# Antibody Fv design against a bacterial TUDOR domain protein

The starting design was an antibody Fv modelled against a bacterial hypervirulence associated TUDOR domain-containing protein. It sat across several of the target's strands and loops, mainly through CDR-H2 and CDR-H3. All structures and binding effects described here were predicted by computation, and none was measured.

Target sequence: MAKTFSKGDDVKWNWGNGQAEATVKEVHTERVERQIDGKTKTRNGSEDNPAYVLEQSDGQTVLKLHSELMPDD

Starting design: VH: QVQLVQSGAEVKKPGSSVKVSCKASGYTFTDHAISWVRQAPGQGLEWIGGIVPYYDYANYNAKFQGRVTITVDKSTTTAYMELSSLRSEDTAVYFCARRLRYTGRRAMDVWGQGTTVTVSS VL: DIQMTQSPSSLSASVGDRVTITCKASQSVYKYVAWYQQKPGKAPKFLIYAASTRASGVPDRFSGSGSGTDFTLTISSLQPEDFATYFCQQTNKRPSTFGQGTKLEIK

Predicted starting complex, target first:
Amino acid sequence: MAKTFSKGDDVKWNWGNGQAEATVKEVHTERVERQIDGKTKTRNGSEDNPAYVLEQSDGQTVLKLHSELMPDD
Amino acid sequence: QVQLVQSGAEVKKPGSSVKVSCKASGYTFTDHAISWVRQAPGQGLEWIGGIVPYYDYANYNAKFQGRVTITVDKSTTTAYMELSSLRSEDTAVYFCARRLRYTGRRAMDVWGQGTTVTVSS
Amino acid sequence: DIQMTQSPSSLSASVGDRVTITCKASQSVYKYVAWYQQKPGKAPKFLIYAASTRASGVPDRFSGSGSGTDFTLTISSLQPEDFATYFCQQTNKRPSTFGQGTKLEIK
């Protein structure tokens, strides 16, 4: 049973030469799709590897699977 | 009633280590991150690092990387901060603080009373 | 690291005065600024987060505003218990950083 993130949790992931950060807005155990910068982005969530809708400080939406994330702070 | 209670004052020699405890009560310990912040005499506040107890996952200010270890004991709802290779400039009051959850990101809503660490030869 | 610069470093005021303290970030932190009150020998007390949201139990004479790089804390009618040092904190990026503090003294 995975220790899932909850709405309001802060998370991070490796990106480029550093790390990106965001806050969890939604948790999905199924396929989730969002329009991001005019492009369709998807993630196929499951109970063991949920998909998250994340929001960055500038309001940008990011989709990530549990397996792509680390806790922040 | 939410409360963070820290261990007592310490006097240490250069080169030694100090471990400060922070006992949390009045809330579900795994629901909030714990941050450690210090305040040198007459100076401002400096973030040392923090830990997310649910994941047992710590992050550190790069300034302290290699000298600090932050841990938790979930069974006693206690966080610890250990600072090694102490120098005189590490003399400060050390605070633990509970991270606000859901909004405000790294804001700290409840603070421990502080632990004075004095490093002198 | 994001620097937070407070002004003024200190000020003197009388009970009943309106007081404004400012904090400037070296880069945008969006709305993610918190404010704290600290009295000598005590831990900081949480006042405001997300630039403008008061913490539970904080009197409404305390208000915050700003976004981006420029933030203010205002005390609309100063009370005797408000004489303290005030700190801002950017809460947006690790490592989180604090202003140097503003000491508010009785005139």

Binder residues carry H: (heavy chain) or L: (light chain), and target residues have no prefix. Numbering is sequential along each chain and follows no antibody scheme.

In CDR-H2, H:Tyr54 lay against Lys3, H:Tyr55 against Lys3, Phe5 and Pro71, and H:Tyr57 against Lys12 and Pro71. Salt bridges joined H:Arg99 to Asp10, H:Arg101 to Asp9, H:Arg106 to Glu21 and Asp72, and L:Arg94 to Asp72 and Asp73. H:Arg105, L:Tyr30, L:Tyr32 and L:Asn92 gathered around Ser57. Each candidate was made from the best design so far, called the baseline, and compared with it.

Candidate 1. Following L:Y30W, the binder was predicted to hold the target less tightly. The CDR-L1 tyrosine had rested on Ser57 and Asp58, and the larger indole may have fitted that loop poorly, although no reliable pose emerged to show this. The starting design remained the baseline.

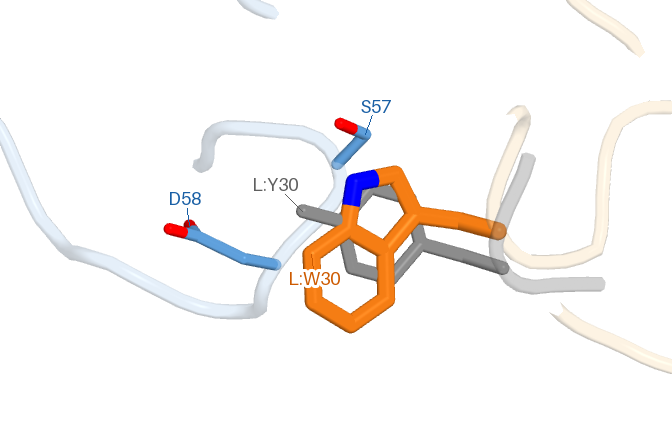
L:Y30W near Ser57 and Asp58, with the old side chain gray, the new one orange and target residues blue. The close-ups each come from a single predicted structure, whose polar contacts are dashed; the discussion ignores those that don't recur across predictions.

Candidate 2. Computed binding strength for the H:Y57N, H:R99L and L:Y30V variant seemed far lower than for the baseline. The mutations removed aromatic rings from Lys12 and Pro71 and from the Ser57 loop, along with the charge paired with Asp10. The variant could not be placed with confidence and was dropped, with no single mutation identifiable as the cause.

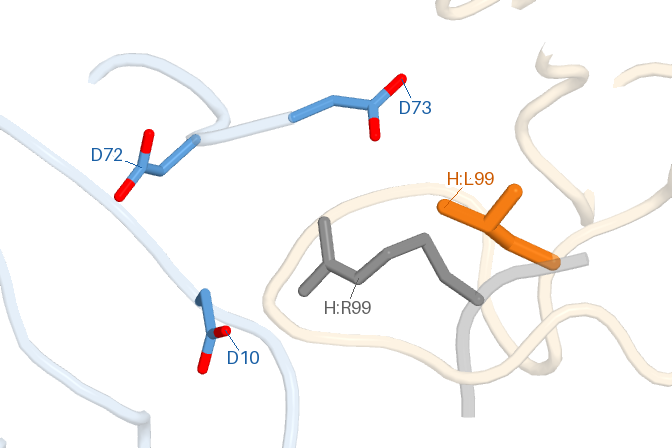
H:R99L beside Asp10, Asp72 and Asp73.

Candidate 3. Following H:Y54K, the modelled complex was far more stable. The tyrosine had contacted Lys3, whereas the lysine formed a salt bridge with Asp9 and hydrogen bonds to Ser6 and the Thr4 backbone. A long, positive side chain apparently suited this cluster of oxygen atoms. Neighbouring H:Tyr55 also gained a hydrogen bond to Asp9, while L:Arg94 lost its bridge to Asp73. This candidate became the baseline.

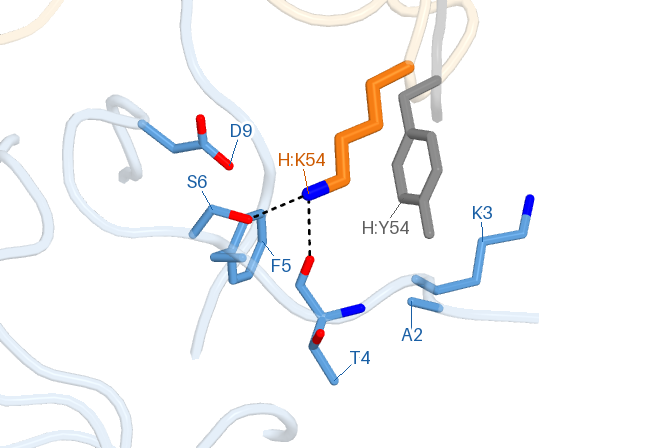
H:Y54K with Lys3, Thr4, Ser6 and Asp9.

Candidate 4. The H:G50R, H:Y55D and H:R99D variant probably bound much less strongly, according to the calculations, and had no dependable pose. H:Tyr55 had bonded to Asp9, and H:Arg99 had bridged Asp10 and Asp73, so both new aspartates plausibly met repulsion. Arginine may also have crowded the space between H:Gly50 and Asp73. These effects could not be separated, and none of the mutations was kept.

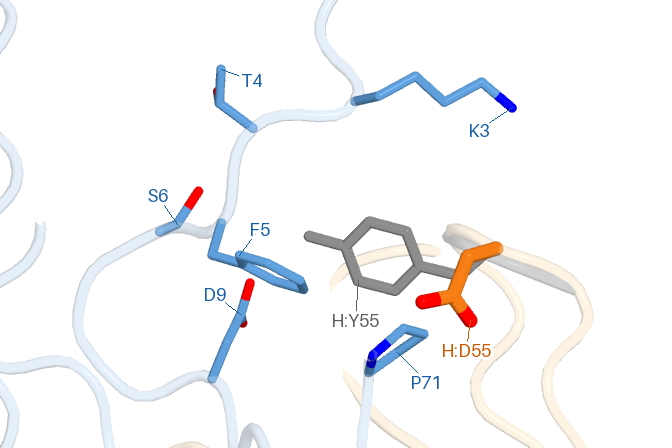
H:Y55D laid onto the earlier pose, near Lys3, Phe5, Asp9 and Pro71.

Candidate 5. When we introduced H:Y102F, H:R105K and L:Y30N, we saw much looser predicted binding. H:Phe102 kept the contact with Gly8 but not Lys7. H:Lys105 only grazed the target, where arginine had hydrogen-bonded to Thr23 and Ser57. L:Asn30 traded ring packing for a bond to the Ser57 backbone, and L:Asn92 lost its bond to that serine. A weaker hold around Ser57 was one possible cause, and the baseline stood.

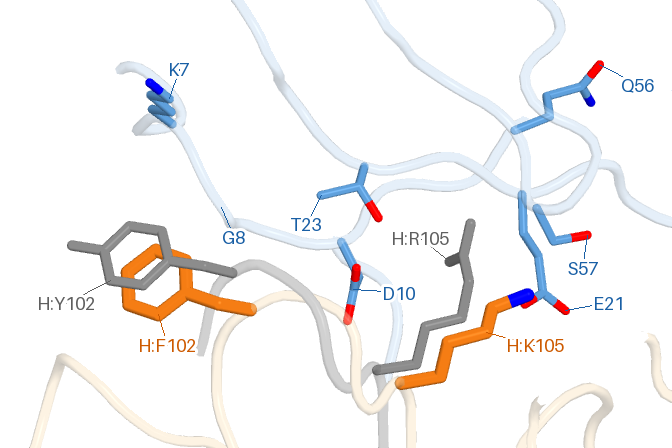
H:R105K and H:Y102F with Lys7, Gly8, Thr23 and Ser57.

Candidate 6. Our calculations indicated that H:K54T strongly disfavored complex formation. Threonine settled against Lys3 and gave up the lysine's links to Thr4, Ser6 and Asp9. Since both a small and a large neutral residue fared worse here, reach combined with positive charge seemed to matter. Lysine was retained.

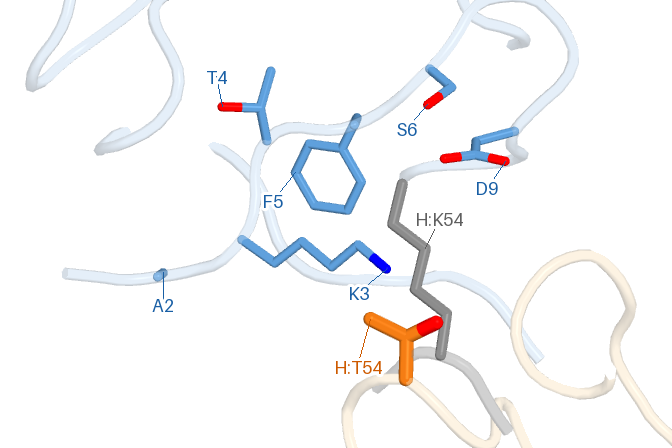
H:K54T with Lys3, Thr4, Ser6 and Asp9.

Candidate 7. Following H:A33H, the binder was expected to bind less tightly. The CDR-H1 alanine had scarcely reached Asp73, while histidine lay against it and made a hydrogen bond. H:Tyr55 lost its bond to Asp9, but the contacts did not clearly explain the net loss. Alanine stayed.

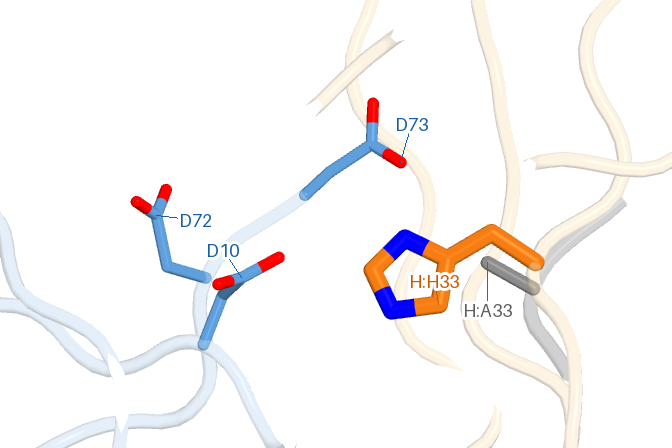
H:A33H near Asp10, Asp72 and Asp73.

Candidate 8. Predicted binding strength for the H:R106S variant appeared far below the baseline's. This CDR-H3 arginine had bridged Glu21 and Asp72 and bonded to the Asp73 backbone. A short, neutral serine presumably could not span those acidic groups. No trustworthy pose was found, and the mutation was discarded.

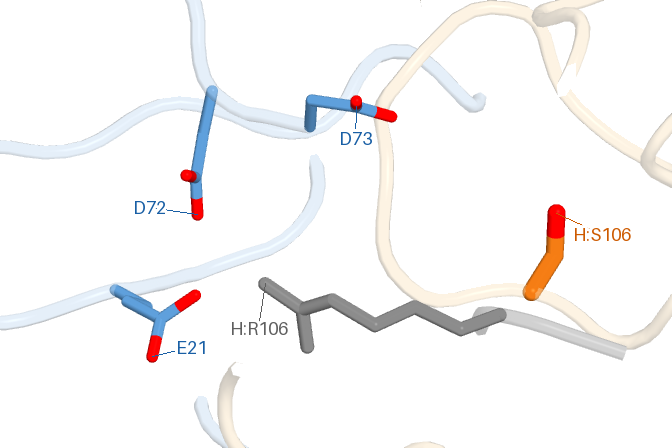
H:R106S laid onto the earlier pose, beside Glu21, Asp72 and Asp73.

Candidate 9. Following H:G50A, the computed complex was about equally stable. The added methyl group in CDR-H2 rested on Asp73, which glycine had only brushed. H:Arg99 lost its salt bridge to Asp73 as H:Arg106 gained one, and L:Arg94 picked up Glu21. The charged contacts seemed to rearrange without net benefit, so glycine remained.

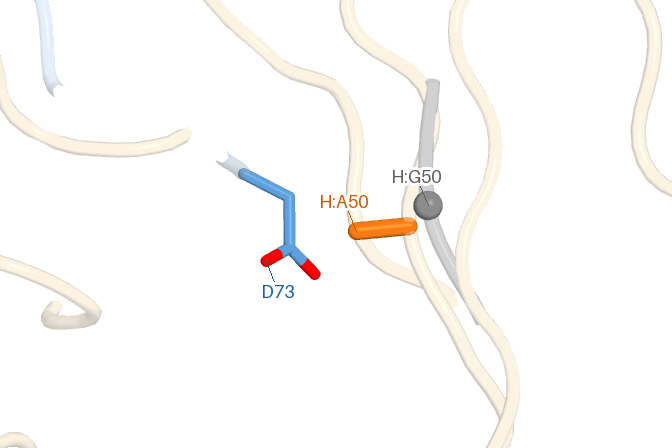
H:G50A next to Asp73.

Candidate 10. The L:R94Y variant probably bound far less strongly, going by the prediction. The CDR-L3 arginine had paired with Asp72 while sitting close to the like-charged Lys12. Tyrosine removed the charge and left the pose uncertain, which suggested that the salt bridge was worth more than any relief from repulsion. The baseline was unchanged.

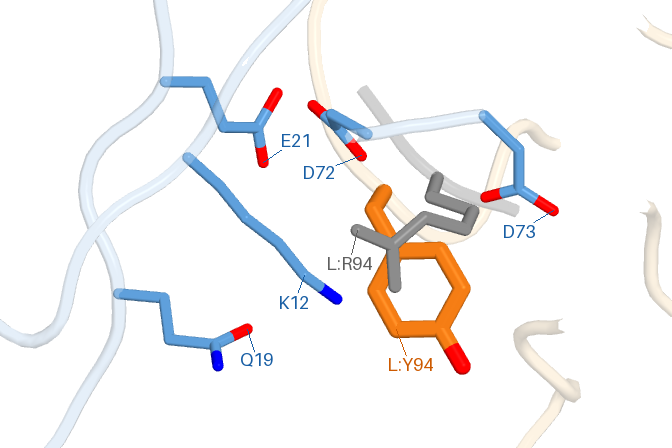
L:R94Y with Lys12, Glu21, Asp72 and Asp73.

Candidate 11. On introducing H:Y55F, H:R99K and H:R106K, we saw tighter modelled binding. H:Phe55 lost the tyrosine's hydrogen bonds to Asp9 and the Thr4 backbone but nestled among Lys3, Thr4, Phe5 and Pro71. H:Lys99 kept the Asp10 salt bridge and now met Asp73 through packing and a bond to its backbone. H:Lys106 preserved the arginine's contacts, so either cation seemed able to serve these acidic sites. This comparison could not apportion the gain, and all three mutations entered the baseline.

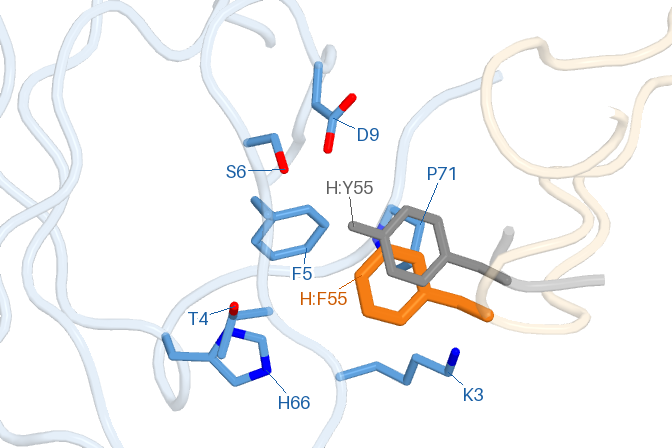
H:Y55F among Lys3, Thr4, Phe5, Asp9 and Pro71.

Candidate 12. Our calculations indicated that H:A33Y, H:Y57G and L:R94Q together heavily disfavored complex formation. Tyrosine added bulk where alanine already touched Asp73, and glycine removed the ring lying on Lys12, Met70 and Pro71. Glutamine could not replace the arginine's salt bridges, which by then involved Glu21, Asp72 and Asp73. Any of these could have contributed, and the candidate, which lacked a reliable pose, was set aside.

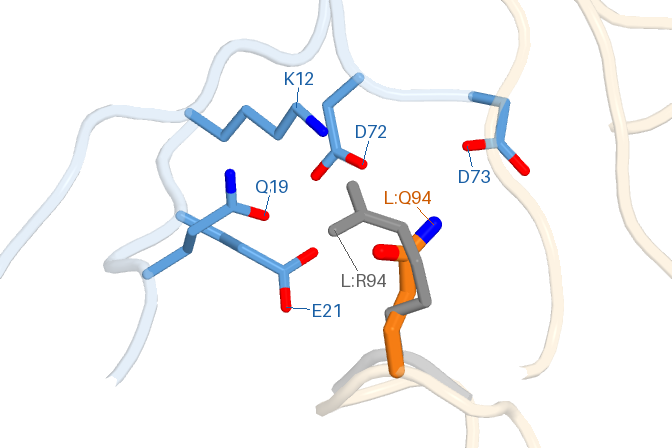
L:R94Q laid onto the earlier pose, near Lys12, Gln19, Glu21, Asp72 and Asp73.

Candidate 13. Following L:Y32L, the binder was predicted to grip the target more tightly. Leucine in CDR-L1 touched Ser57 just as tyrosine had. The new contacts arose in CDR-H3, where H:Tyr102 met Lys7 and made a backbone-to-backbone hydrogen bond with Gly8, and H:Arg105 reached Ala22. The smaller side chain may have let that loop settle closer. The mutation was carried forward.

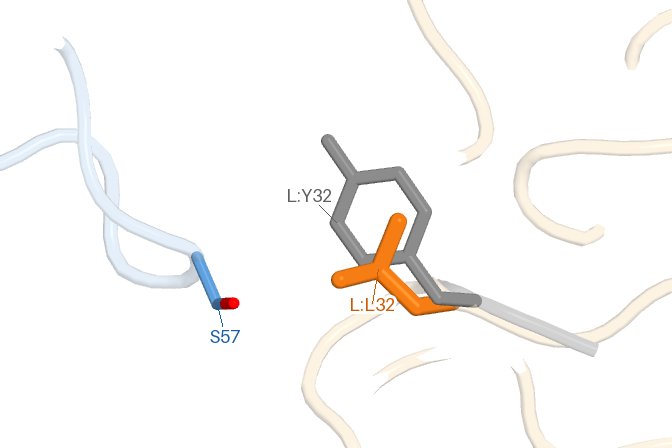
L:Y32L beside Ser57.

Candidate 14. Modelled binding strength for the H:F55S variant seemed much lower than for the baseline. Serine was probably too small and polar to replace the ring among Lys3, Thr4, Phe5 and Pro71, and the complex could not be modelled confidently. Phenylalanine was kept.

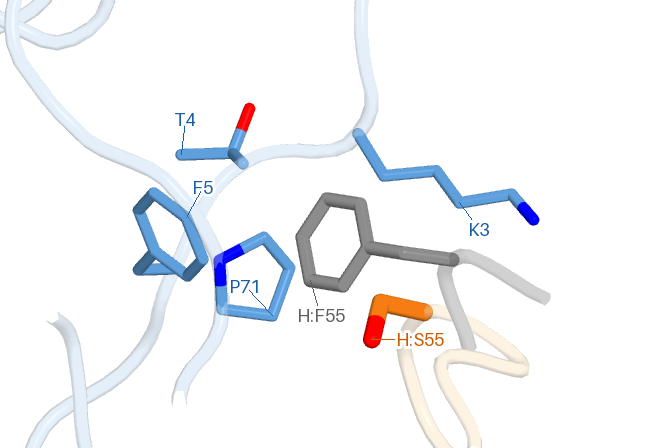
H:F55S with Lys3, Thr4, Phe5 and Pro71.

Candidate 15. Following H:R105E, the predicted complex was far less stable. Arginine had lain on Ala22 and bonded to Thr23, Ser57 and the Glu55 backbone, whereas glutamate merely skimmed Asp10. H:Tyr102 also lost its recently gained contacts. A carboxylate cannot donate hydrogen bonds and was likely repelled by this acidic surface, so the baseline stood.

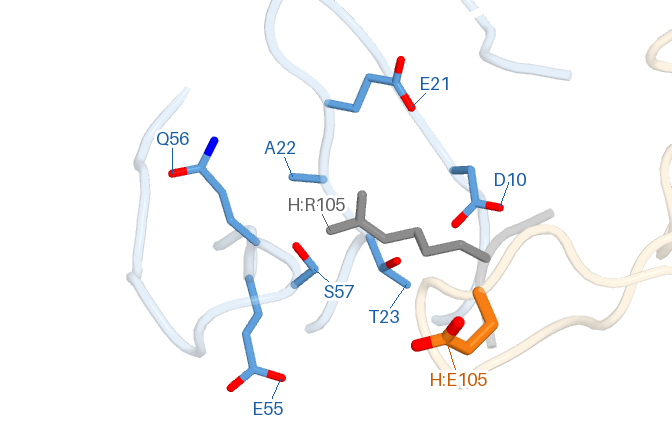
H:R105E near Asp10, Ala22, Thr23, Glu55 and Ser57.

Candidate 16. The H:R101A variant probably bound less strongly, as computed. The CDR-H3 arginine had bridged Asp9, covered Gly8 and bonded to the Lys7 backbone. Alanine made no lasting contact, and neighbouring H:Tyr102 loosened its hold on Lys7 and Gly8. Those losses plausibly outweighed new bonds elsewhere, and arginine was retained.

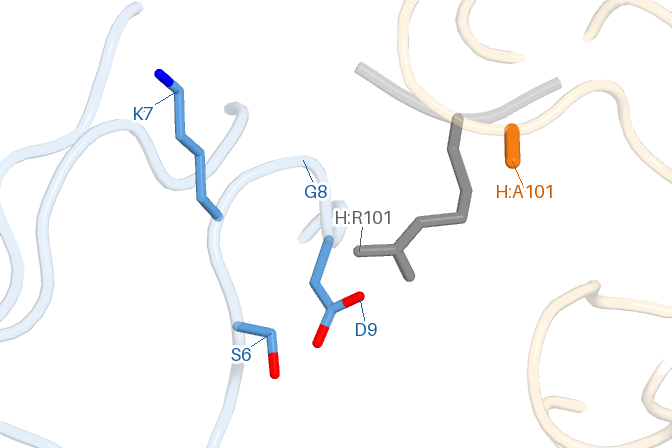
H:R101A with Ser6, Lys7, Gly8 and Asp9.

Candidate 17. When we introduced H:F55Y, we saw much looser computed binding. The restored tyrosine still lay on Lys3, Phe5 and Pro71 and bonded to the Lys3 backbone, but it lacked phenylalanine's packing against Thr4. Accommodating the hydroxyl may have been costly, though so small a contact change hardly explained the size of the drop. The reversal suggested that H:Y55F had contributed to candidate 11's gain, and phenylalanine stayed.

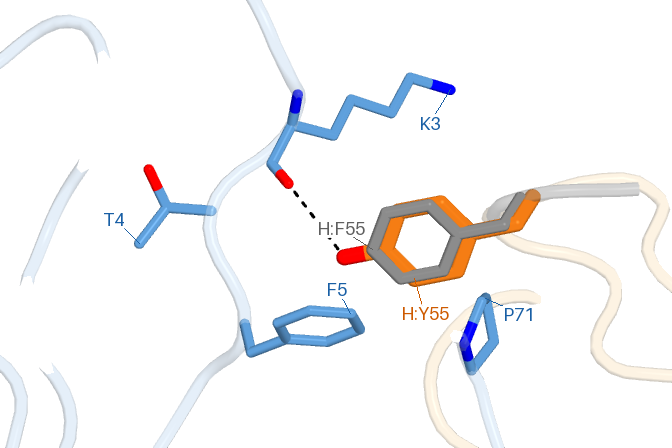
H:F55Y with Lys3, Thr4, Phe5 and Pro71.

Candidate 18. Our calculations indicated that H:K99H disfavored complex formation. Histidine still touched Asp73 but lost the lysine's salt bridge with Asp10, presumably because it is shorter and mostly uncharged at neutral pH. The mutation was not adopted.

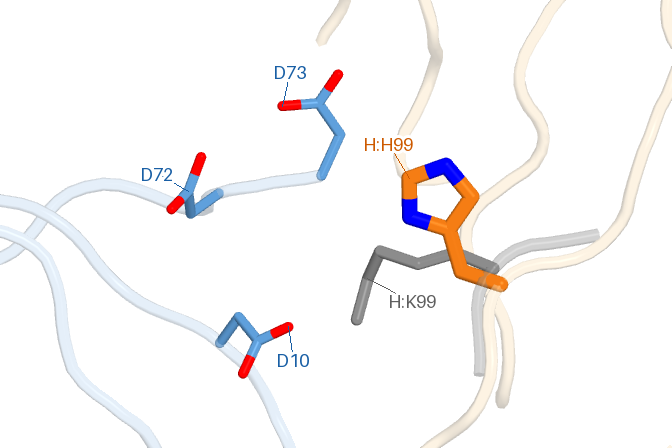
H:K99H beside Asp10, Asp72 and Asp73.

The best design overall was candidate 13, which carried H:Y54K, H:Y55F, H:R99K, H:R106K and L:Y32L. It was predicted to bind far better than the starting design, with a confidently modelled interface.

Final design: VH: QVQLVQSGAEVKKPGSSVKVSCKASGYTFTDHAISWVRQAPGQGLEWIGGIVPKFDYANYNAKFQGRVTITVDKSTTTAYMELSSLRSEDTAVYFCARKLRYTGRKAMDVWGQGTTVTVSS VL: DIQMTQSPSSLSASVGDRVTITCKASQSVYKLVAWYQQKPGKAPKFLIYAASTRASGVPDRFSGSGSGTDFTLTISSLQPEDFATYFCQQTNKRPSTFGQGTKLEIK

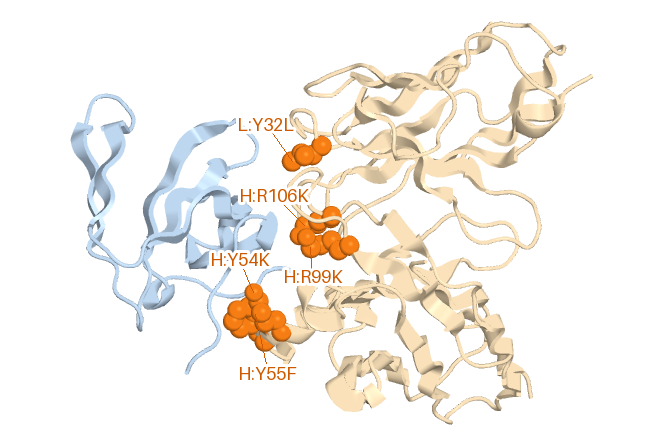
The final complex, with the target pale blue, the binder pale orange and side chains that differ from the start as orange spheres.

Overall, the predictions favored long, positive side chains facing the target's acidic residues: H:Lys54 and H:Arg101 at Asp9, H:Lys99 at Asp10, H:Lys106 at Glu21 and Asp72, and L:Arg94 at Asp72 and Asp73. They also favored H:Arg105 as a hydrogen-bond donor to Thr23 and Ser57. For packing, they preferred the plain aromatic ring of H:Phe55 against Phe5 and Pro71, and L:Tyr30 with the smaller L:Leu32 at the Ser57 loop. They weighed against neutralizing or reversing those positive charges, removing the H:Phe55 ring or adding a hydroxyl to it, and putting larger rings at H:Ala33 or L:Tyr30.